Designing a binder for a methionine-rich helical surface

Methionine is greasy and flexible, and a surface rich in it offers a binder few obvious anchors. The chemical problem is to cover such a surface closely while accommodating the polar side chains scattered across it. That is the task posed by B7Y25_05155, a nucleoid-associated protein from Pseudomonadota. All structures and outcomes here are computed predictions, and none comes from an assay.

The target sequence, possibly one domain of the protein: MQNFSKMMKEAQKLQSNMASIQEKVAQQTVEGSSGAGLVKILFNGKGDVLSISLDPSLLNPDEGDVLEDLLVAAFSDGKHKAEAMMADEMEKVMGGMKGLGGLSLPF

The starting design, an 84-residue minibinder: SDEEDAARAERRREAREVVDRIAREFPGLRPEDVRLIFEILTNLDSEEYIDEFERFLFDFLRKMRGAPPSMIRRALEILAELAA

Co-folded model of the target and the binder:
């Protein structure tokens, strides 16, 4: 390491950028769905669950396993979309940091 | 030289101690995150730099609590590149 002071300045800039990304994605939403829309789960970009919407046809106590399967699928779909949203926002911010030697790193 | 080798060994010992402290304070860190932190610390040329970076890293990780694991890893990868 030849320039620790420069490294720390860029590290603090990264910290500020990460805080901005977290704030921005928390204001955005994605929808996980399954069963052609019978289950809809609203998430924010940080992956918090904001609401669940169930088609009334799923409220049959004899078919609880169908509801459970569709919930798992909708959560998985929403998780994937929220992760993609975060990755896109990070790429917008981090891709512009080429002067810091930023590499395109796989997740 | 023997003096340079001893200094390097001492810095690696300090880096390991820092990693141990961080892993205790942030138990959600994955093994790959811990390895990146060790890599960063071993690239620092003095104990003073290691101490200063430790203070930064504690604050950084505290502010990243609740962030997705992939976000933390990406940040640590960028920090490792800065330290290289």
């Amino acid at each position: 390491m030849q320039n620790f002071s420069k490294m720390m300045k860029e590290a603090q800039k990264l910290q500020s950028n990460m805080a901005s990304i977290q704030e921005k994605v928390a204001q955005q939403t994605v929808e996980g769905s399954s069963g052609a829309g019978l289950v809809k789960i609203l998430f924010n970009g940080k992956g918090d669950v904001l609401s669940i919407s169930l088609d009334p046809s799923l409220l049959n106590p004899d078919e609880g396993d169908v509801l459970e399967d569709l919930l798992v699928a909708a959560f998985s779909d929403g998780k994937h979309k929220a992760e993609a949203m975060m990755a896109d926002e990070m790429e917008k911010v981090m891709g512009g940091m080429k002067g810091l030697g930023g590499l395109s790193l796989p997740f | 030289s023997d003096e340079e080798d001893a200094a390097r060994a001492e810095r690696r010992r300090e880096a390991r101690e820092v990693v141990d402290r961080i892993a205790r304070e942030f138990p959600g860190l994955r093994p790959e995150d811990v390895r990146l932190i060790f890599e960063i610390l071993t690239n620092l040329d003095s104990e003073e730099y290691i101490d200063e970076f430790e203070r930064f890293l504690f604050d950084f990780l505290r502010k990243m609590r609740g962030a997705p694991p992939s976000m933390i890893r990406r940040a640590l990868e960028i920090l490792a590149e800065l330290a290289a």

The binder uses mainly its third and fourth helices to cover a helical stretch of the target from Phe4 to Gln22, along with a patch around Met86, Met90 and Met94. Each variant is made from the reference, the best design so far, and compared with it. Mutations are always in the binder.

The variant M64F/M71F is predicted to be helpful. On helix 3, Met64 touches only the target's Met18, whereas Phe64 also reaches Gln15, Ala19 and Gln22. On helix 4, Phe71 keeps its predecessor's target partners, Met18, Ile21, Gln22, Met86 and Met90. The binder's Asp59 loses its hydrogen bond to Gln15, while Lys63 and Pro68 gain contacts. Rigid rings plausibly suit pliable methionines, though neither mutation can take sole credit. This becomes the reference.

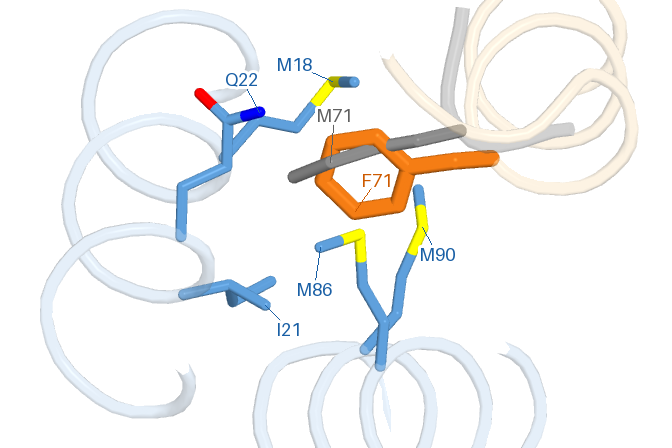
M71F among the target's Met18, Ile21, Gln22, Met86 and Met90, with the old side chain gray, the new one orange and target residues blue. Dashes in these pictures mark polar contacts in a single prediction; the text counts only contacts that most of the models share.

L79A, on helix 4, is predicted to be harmful. Leucine rests against the target's Ala11 and Leu14, but alanine only grazes Met7 and Leu14, probably leaving a hydrophobic gap.

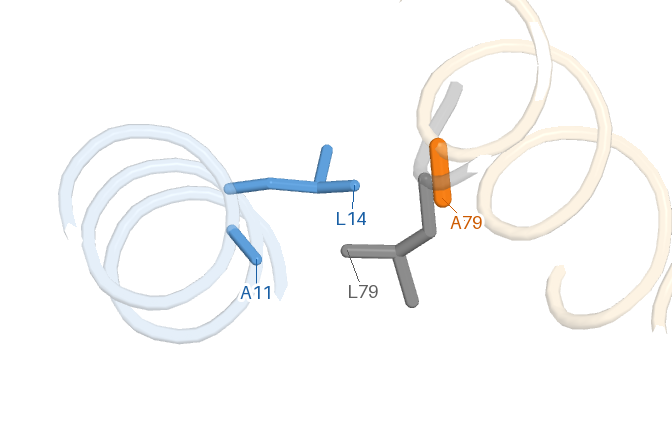
L79A beside the target's Ala11 and Leu14.

F71W is also expected to be harmful. Tryptophan keeps the same target neighbors and adds a hydrogen bond to the backbone of Met86. The contacts do not explain the setback, although the larger ring may fit less comfortably.

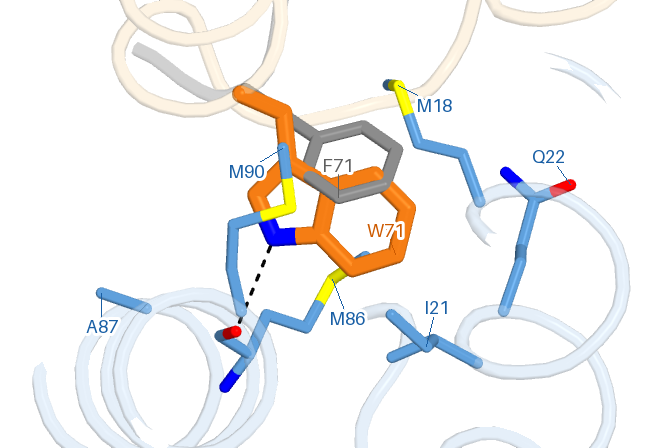
F71W with the target's Met18, Ile21, Gln22, Met86 and Met90.

For E52K/A67L, the prediction is harmful. Position 52 on helix 3 reverses its charge but still lies against the target's Phe4. In the loop after that helix, Ala67 only brushes the target's Gln22, while Leu67 engages Gln22 and Met86. The binder's Phe71 loses Gln22, so the leucine may be competing for space, but the charge change could equally be responsible.

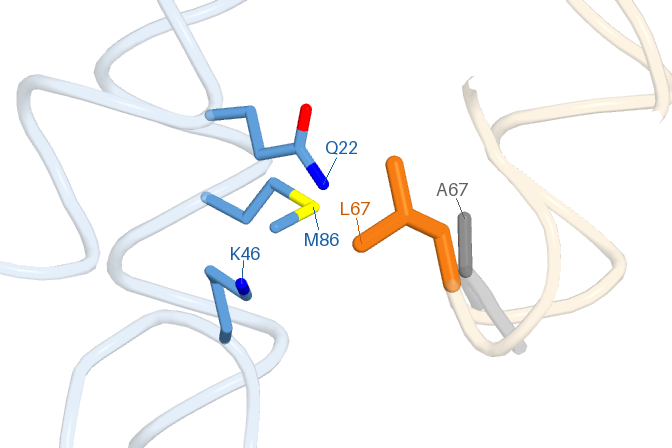
A67L near the target's Gln22, Lys46 and Met86.

A75W/L82Y, both on helix 4, is predicted to be very harmful. Position 75 adds the target's Leu14 to its contact with Met18, and position 82 adds Met7 to Glu10. Elsewhere, the binder's Phe53, Lys63 and Phe71 each lose a partner, suggesting that the added bulk disturbs the overall fit.

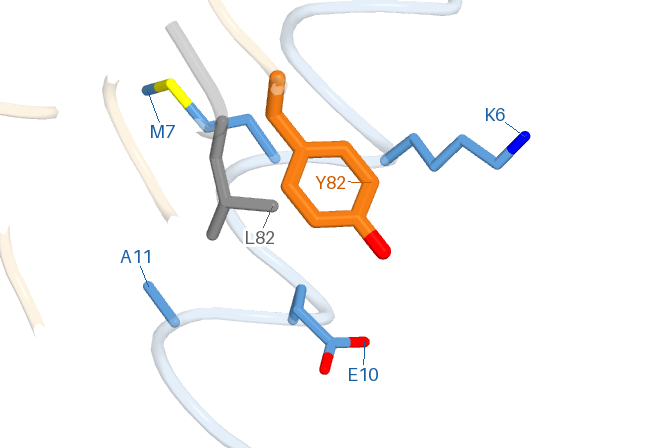
L82Y with the target's Lys6, Met7, Glu10 and Ala11.

F60Y, on helix 3, comes out as very harmful in the prediction. Either ring lies against the target's Gln15 and Met18, though the binder's Phe53 now loses Met8. The only addition is a hydroxyl, which may be crowded or shut away from water without a hydrogen-bonding partner.

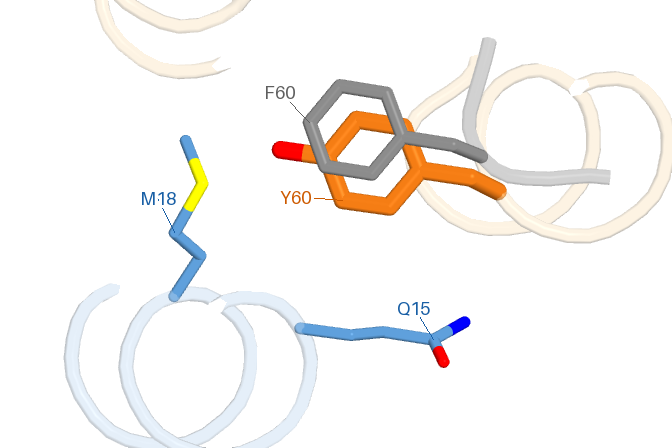
F60Y beside the target's Gln15 and Met18.

F53W/F56D is predicted to be very harmful, and the variant cannot be placed reliably on the target. In the reference, these helix 3 rings cover the target's Met7, Met8, Ala11, Gln12 and Gln15. Aspartate would put a charge against a partly greasy surface and tryptophan would need more room, but their effects cannot be separated.

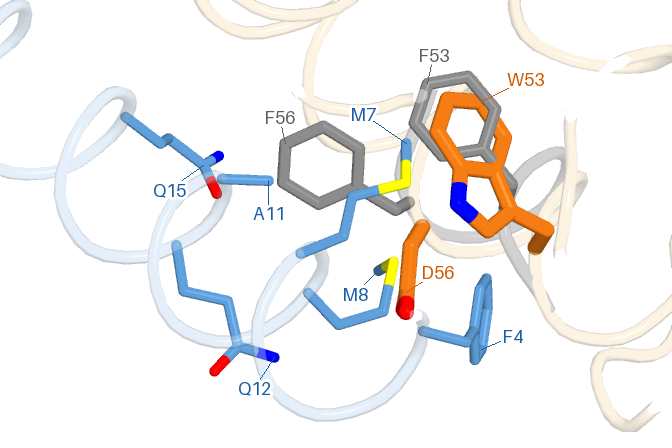
F53W/F56D laid onto the earlier design's pose, with the target's Phe4, Met7, Met8, Ala11, Gln12 and Gln15.

The pair D59N/L79A is expected to be harmful. On helix 3, Asp59 has only a glancing contact with the target's Gln15, and asparagine makes no lasting one. Ala79 again gives up leucine's hold on Ala11 and Leu14. Since L79A is harmful alone, it could account for the result.

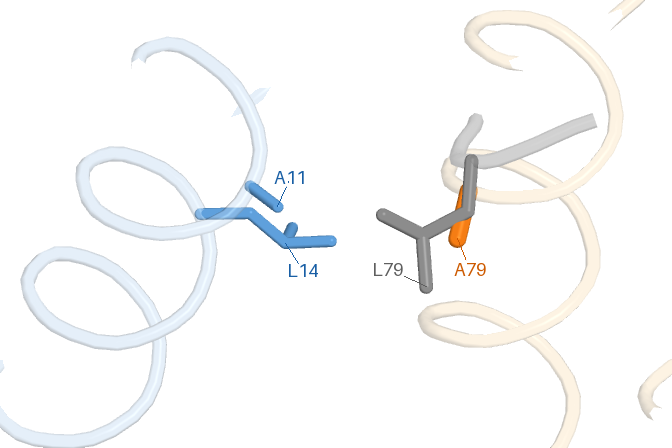
L79A next to the target's Ala11 and Leu14.

F60M is predicted to be harmless, with no clear gain either. Methionine preserves the contacts with the target's Gln15 and Met18, and the binder's Asp59 regains its hydrogen bond to Gln15 as Lys63 lets go. Set beside the tyrosine result, this suggests that the position needs nonpolar character more than a ring. The reference keeps Phe60.

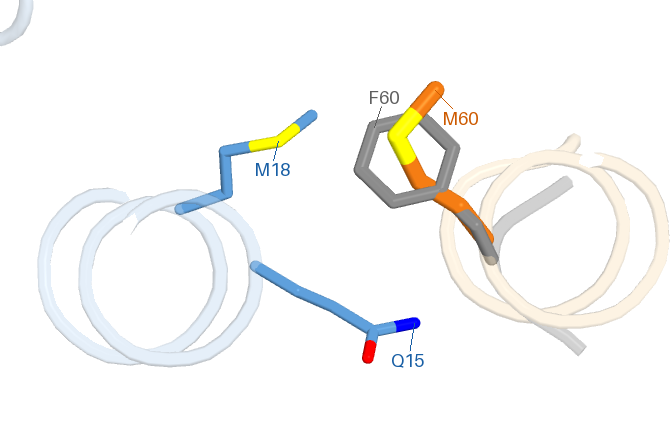
F60M with the target's Gln15 and Met18.

With F56V, the predicted effect is very harmful. Phenylalanine spans the target's Met8, Ala11, Gln12 and Gln15, whereas valine reaches only Met8. Being hydrophobic is apparently not enough here: the side chain must also stretch across neighboring turns of the target helix.

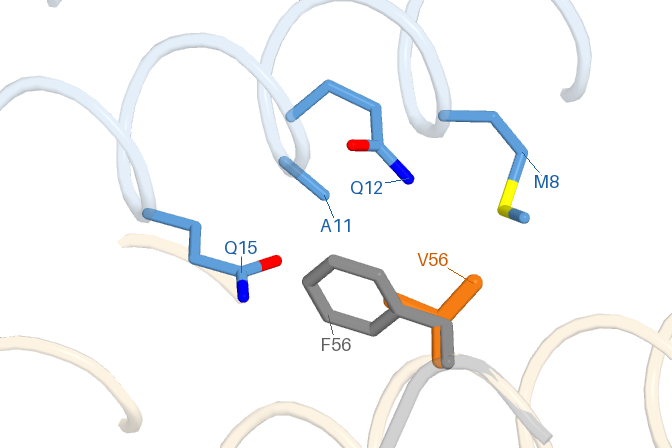
F56V facing the target's Met8, Ala11, Gln12 and Gln15.

F60Y/A83V is likewise predicted to be very harmful. Tyr60 keeps the target's Met18 but loses Gln15, and Val83, at the end of helix 4, touches Met7 as alanine does. New hydrogen bonds from the binder's Asn43 and Asp45 to the target's Gln2 do not rescue it. F60Y alone is similarly costly, so little can be concluded about valine.

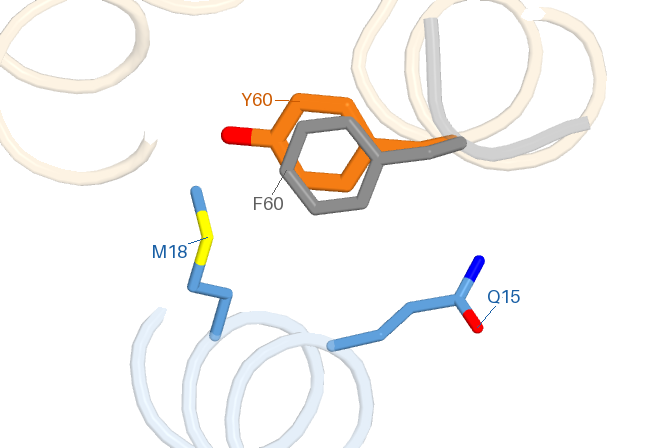
F60Y alongside the target's Gln15 and Met18.

The prediction for F53Y/F71M is very harmful. Position 53 trades the target's Met8 for Phe4 while keeping Met7, and the restored Met71 misses Met86. The binder's Leu44 also loses Phe4 and Met7, and Lys63 loses Gln15. Both ends of the interface change, so neither mutation can be singled out.

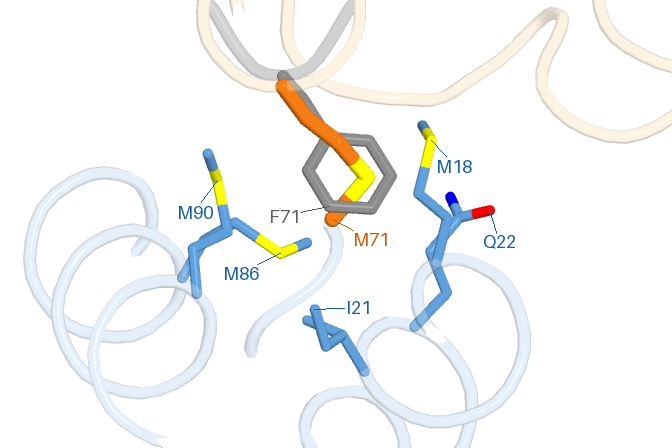
F71M amid the target's Met18, Ile21, Gln22, Met86 and Met90.

L82A is expected to be very harmful. Alanine still touches the target's Glu10, as leucine does, and the only contact lost is a distant one between the binder's Pro68 and the target's Glu83. That hardly explains so large an effect, but a methyl group presumably buries much less surface.

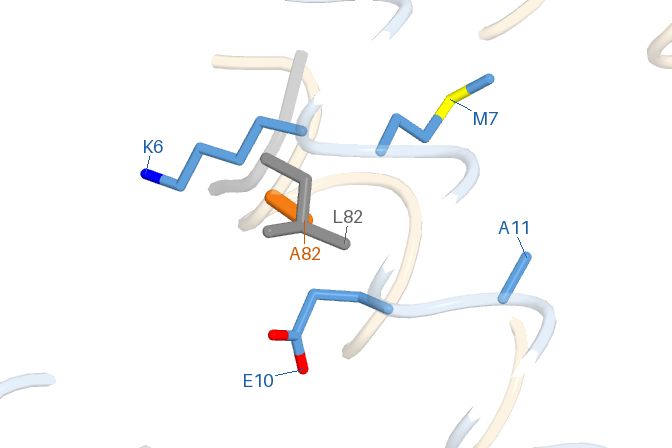
L82A near the target's Lys6, Met7, Glu10 and Ala11.

Next door, E81A is predicted to be harmless. Glutamate merely skims the target's Leu100 and Gly101, and alanine meets Leu103 instead. The charge seems to contribute little, and with nothing gained the reference stays.

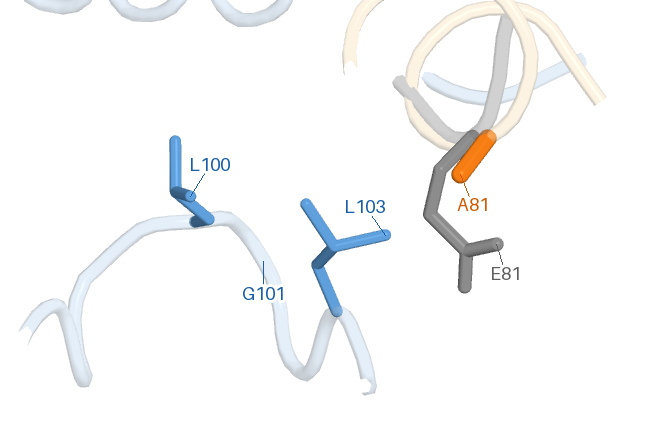
E81A by the target's Leu100, Gly101 and Leu103.

L82F also proves harmless in the prediction. The ring keeps the target's Glu10 and extends to Ala11. Together with the alanine result, this suggests that the position needs nonpolar bulk but is tolerant about shape. Leu82 is retained.

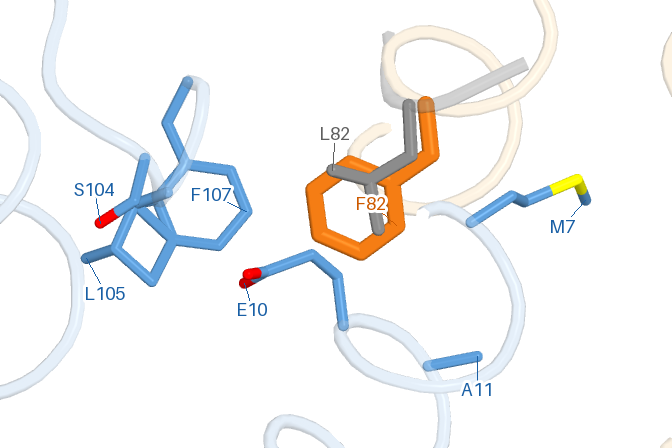
L82F with the target's Met7, Glu10, Ala11 and Phe107.

F71L is predicted to be harmful. Leucine holds the target's Met18 and Met90 but falls short of Ile21, Gln22 and Met86, and the binder's Lys63 loses Gln15. With tryptophan also disfavored, phenylalanine seems about the right size for this pocket.

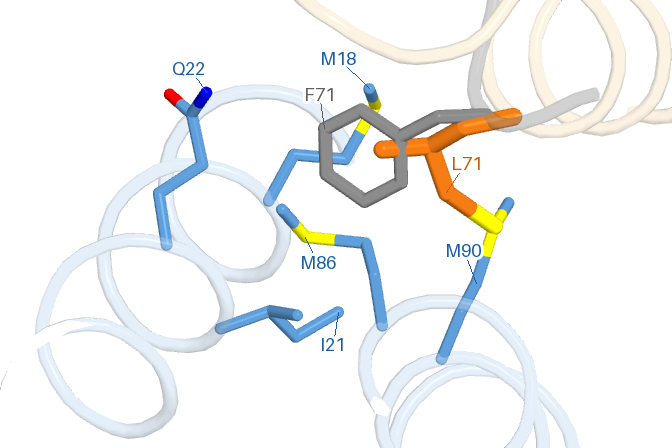
F71L among the target's Met18, Ile21, Gln22, Met86 and Met90.

A75G is predicted to be helpful. Alanine sits against the target's Met18, while glycine only lightly touches Leu14, Met18 and Met90. Glycine usually destabilizes a helix, and the contacts offer no clear reason for the gain. Perhaps removing the methyl lets helix 4 settle closer to the target. This variant becomes the reference.

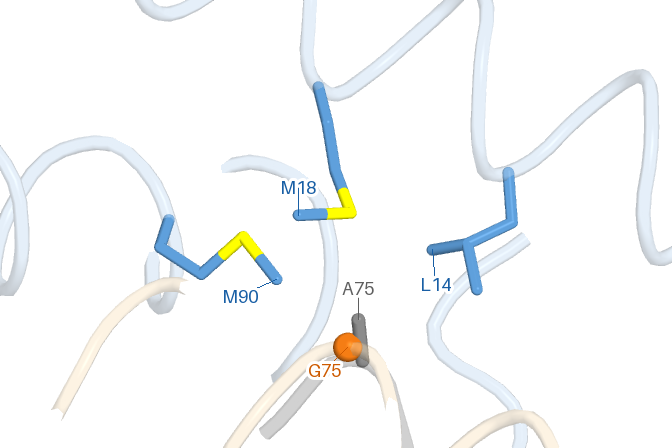
A75G opposite the target's Leu14, Met18 and Met90.

For P68A/R74I, the expected effect is harmful. Loop residue Pro68 leans on the target's Glu83 and Met86, contacts that alanine does not sustain. On helix 4, Ile74 keeps the target's Met90 and gains Pro106 and Phe107, but forfeits arginine's salt bridge to Glu91. The binder's Ile78 gains Leu103, while Phe71 loses Ile21. The new hydrophobic contacts apparently do not repay the combined losses.

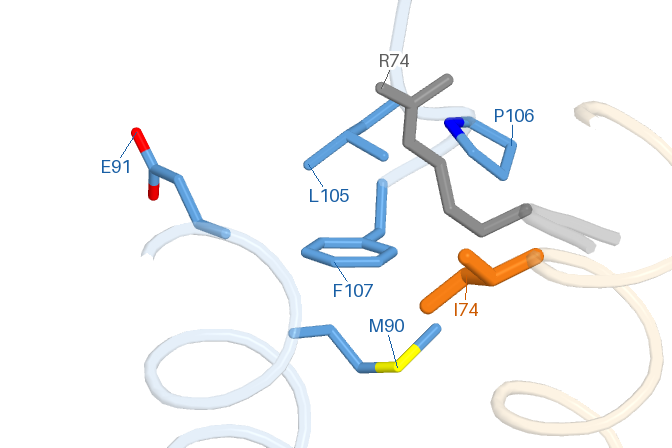
R74I with the target's Met90, Glu91, Pro106 and Phe107.

The best design overall carries M64F/M71F/A75G. It is predicted to be far better than the start, with a confidently modelled interface.

Its sequence: SDEEDAARAERRREAREVVDRIAREFPGLRPEDVRLIFEILTNLDSEEYIDEFERFLFDFLRKFRGAPPSFIRRGLEILAELAA

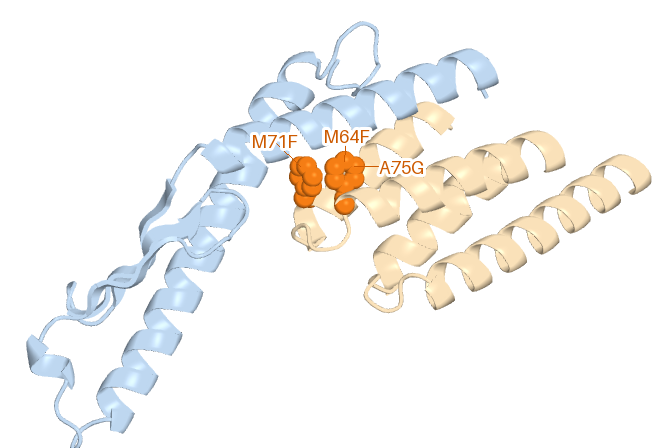
The final complex, with the target pale blue, the binder pale orange and the changed side chains as orange spheres.

For this target, the predictions favor a continuous nonpolar face with carefully sized side chains. On binder helix 3, that means a broad ring at 56 to span the target's Met8 to Gln15, and phenylalanine or methionine at 60 against Met18. Phe53 and Phe64 extend this face, though neither is tested alone. On helix 4, the predictions favor phenylalanine at 71 between the target's Met18, Met86 and Met90, glycine at 75, leucine at 79 against Ala11 and Leu14, and leucine or phenylalanine at 82. Pro68 and the salt bridge from Arg74 seem worth keeping, on the evidence of their joint removal, while position 81 can do without its charge.

The predictions disfavor small side chains at binder positions 56, 79 and 82, tyrosine at 60, and tryptophan or leucine at 71. Extra hydrogen bonds and added bulk do not reliably improve the modelled binding, which appears to depend more on how well each side chain fits its space.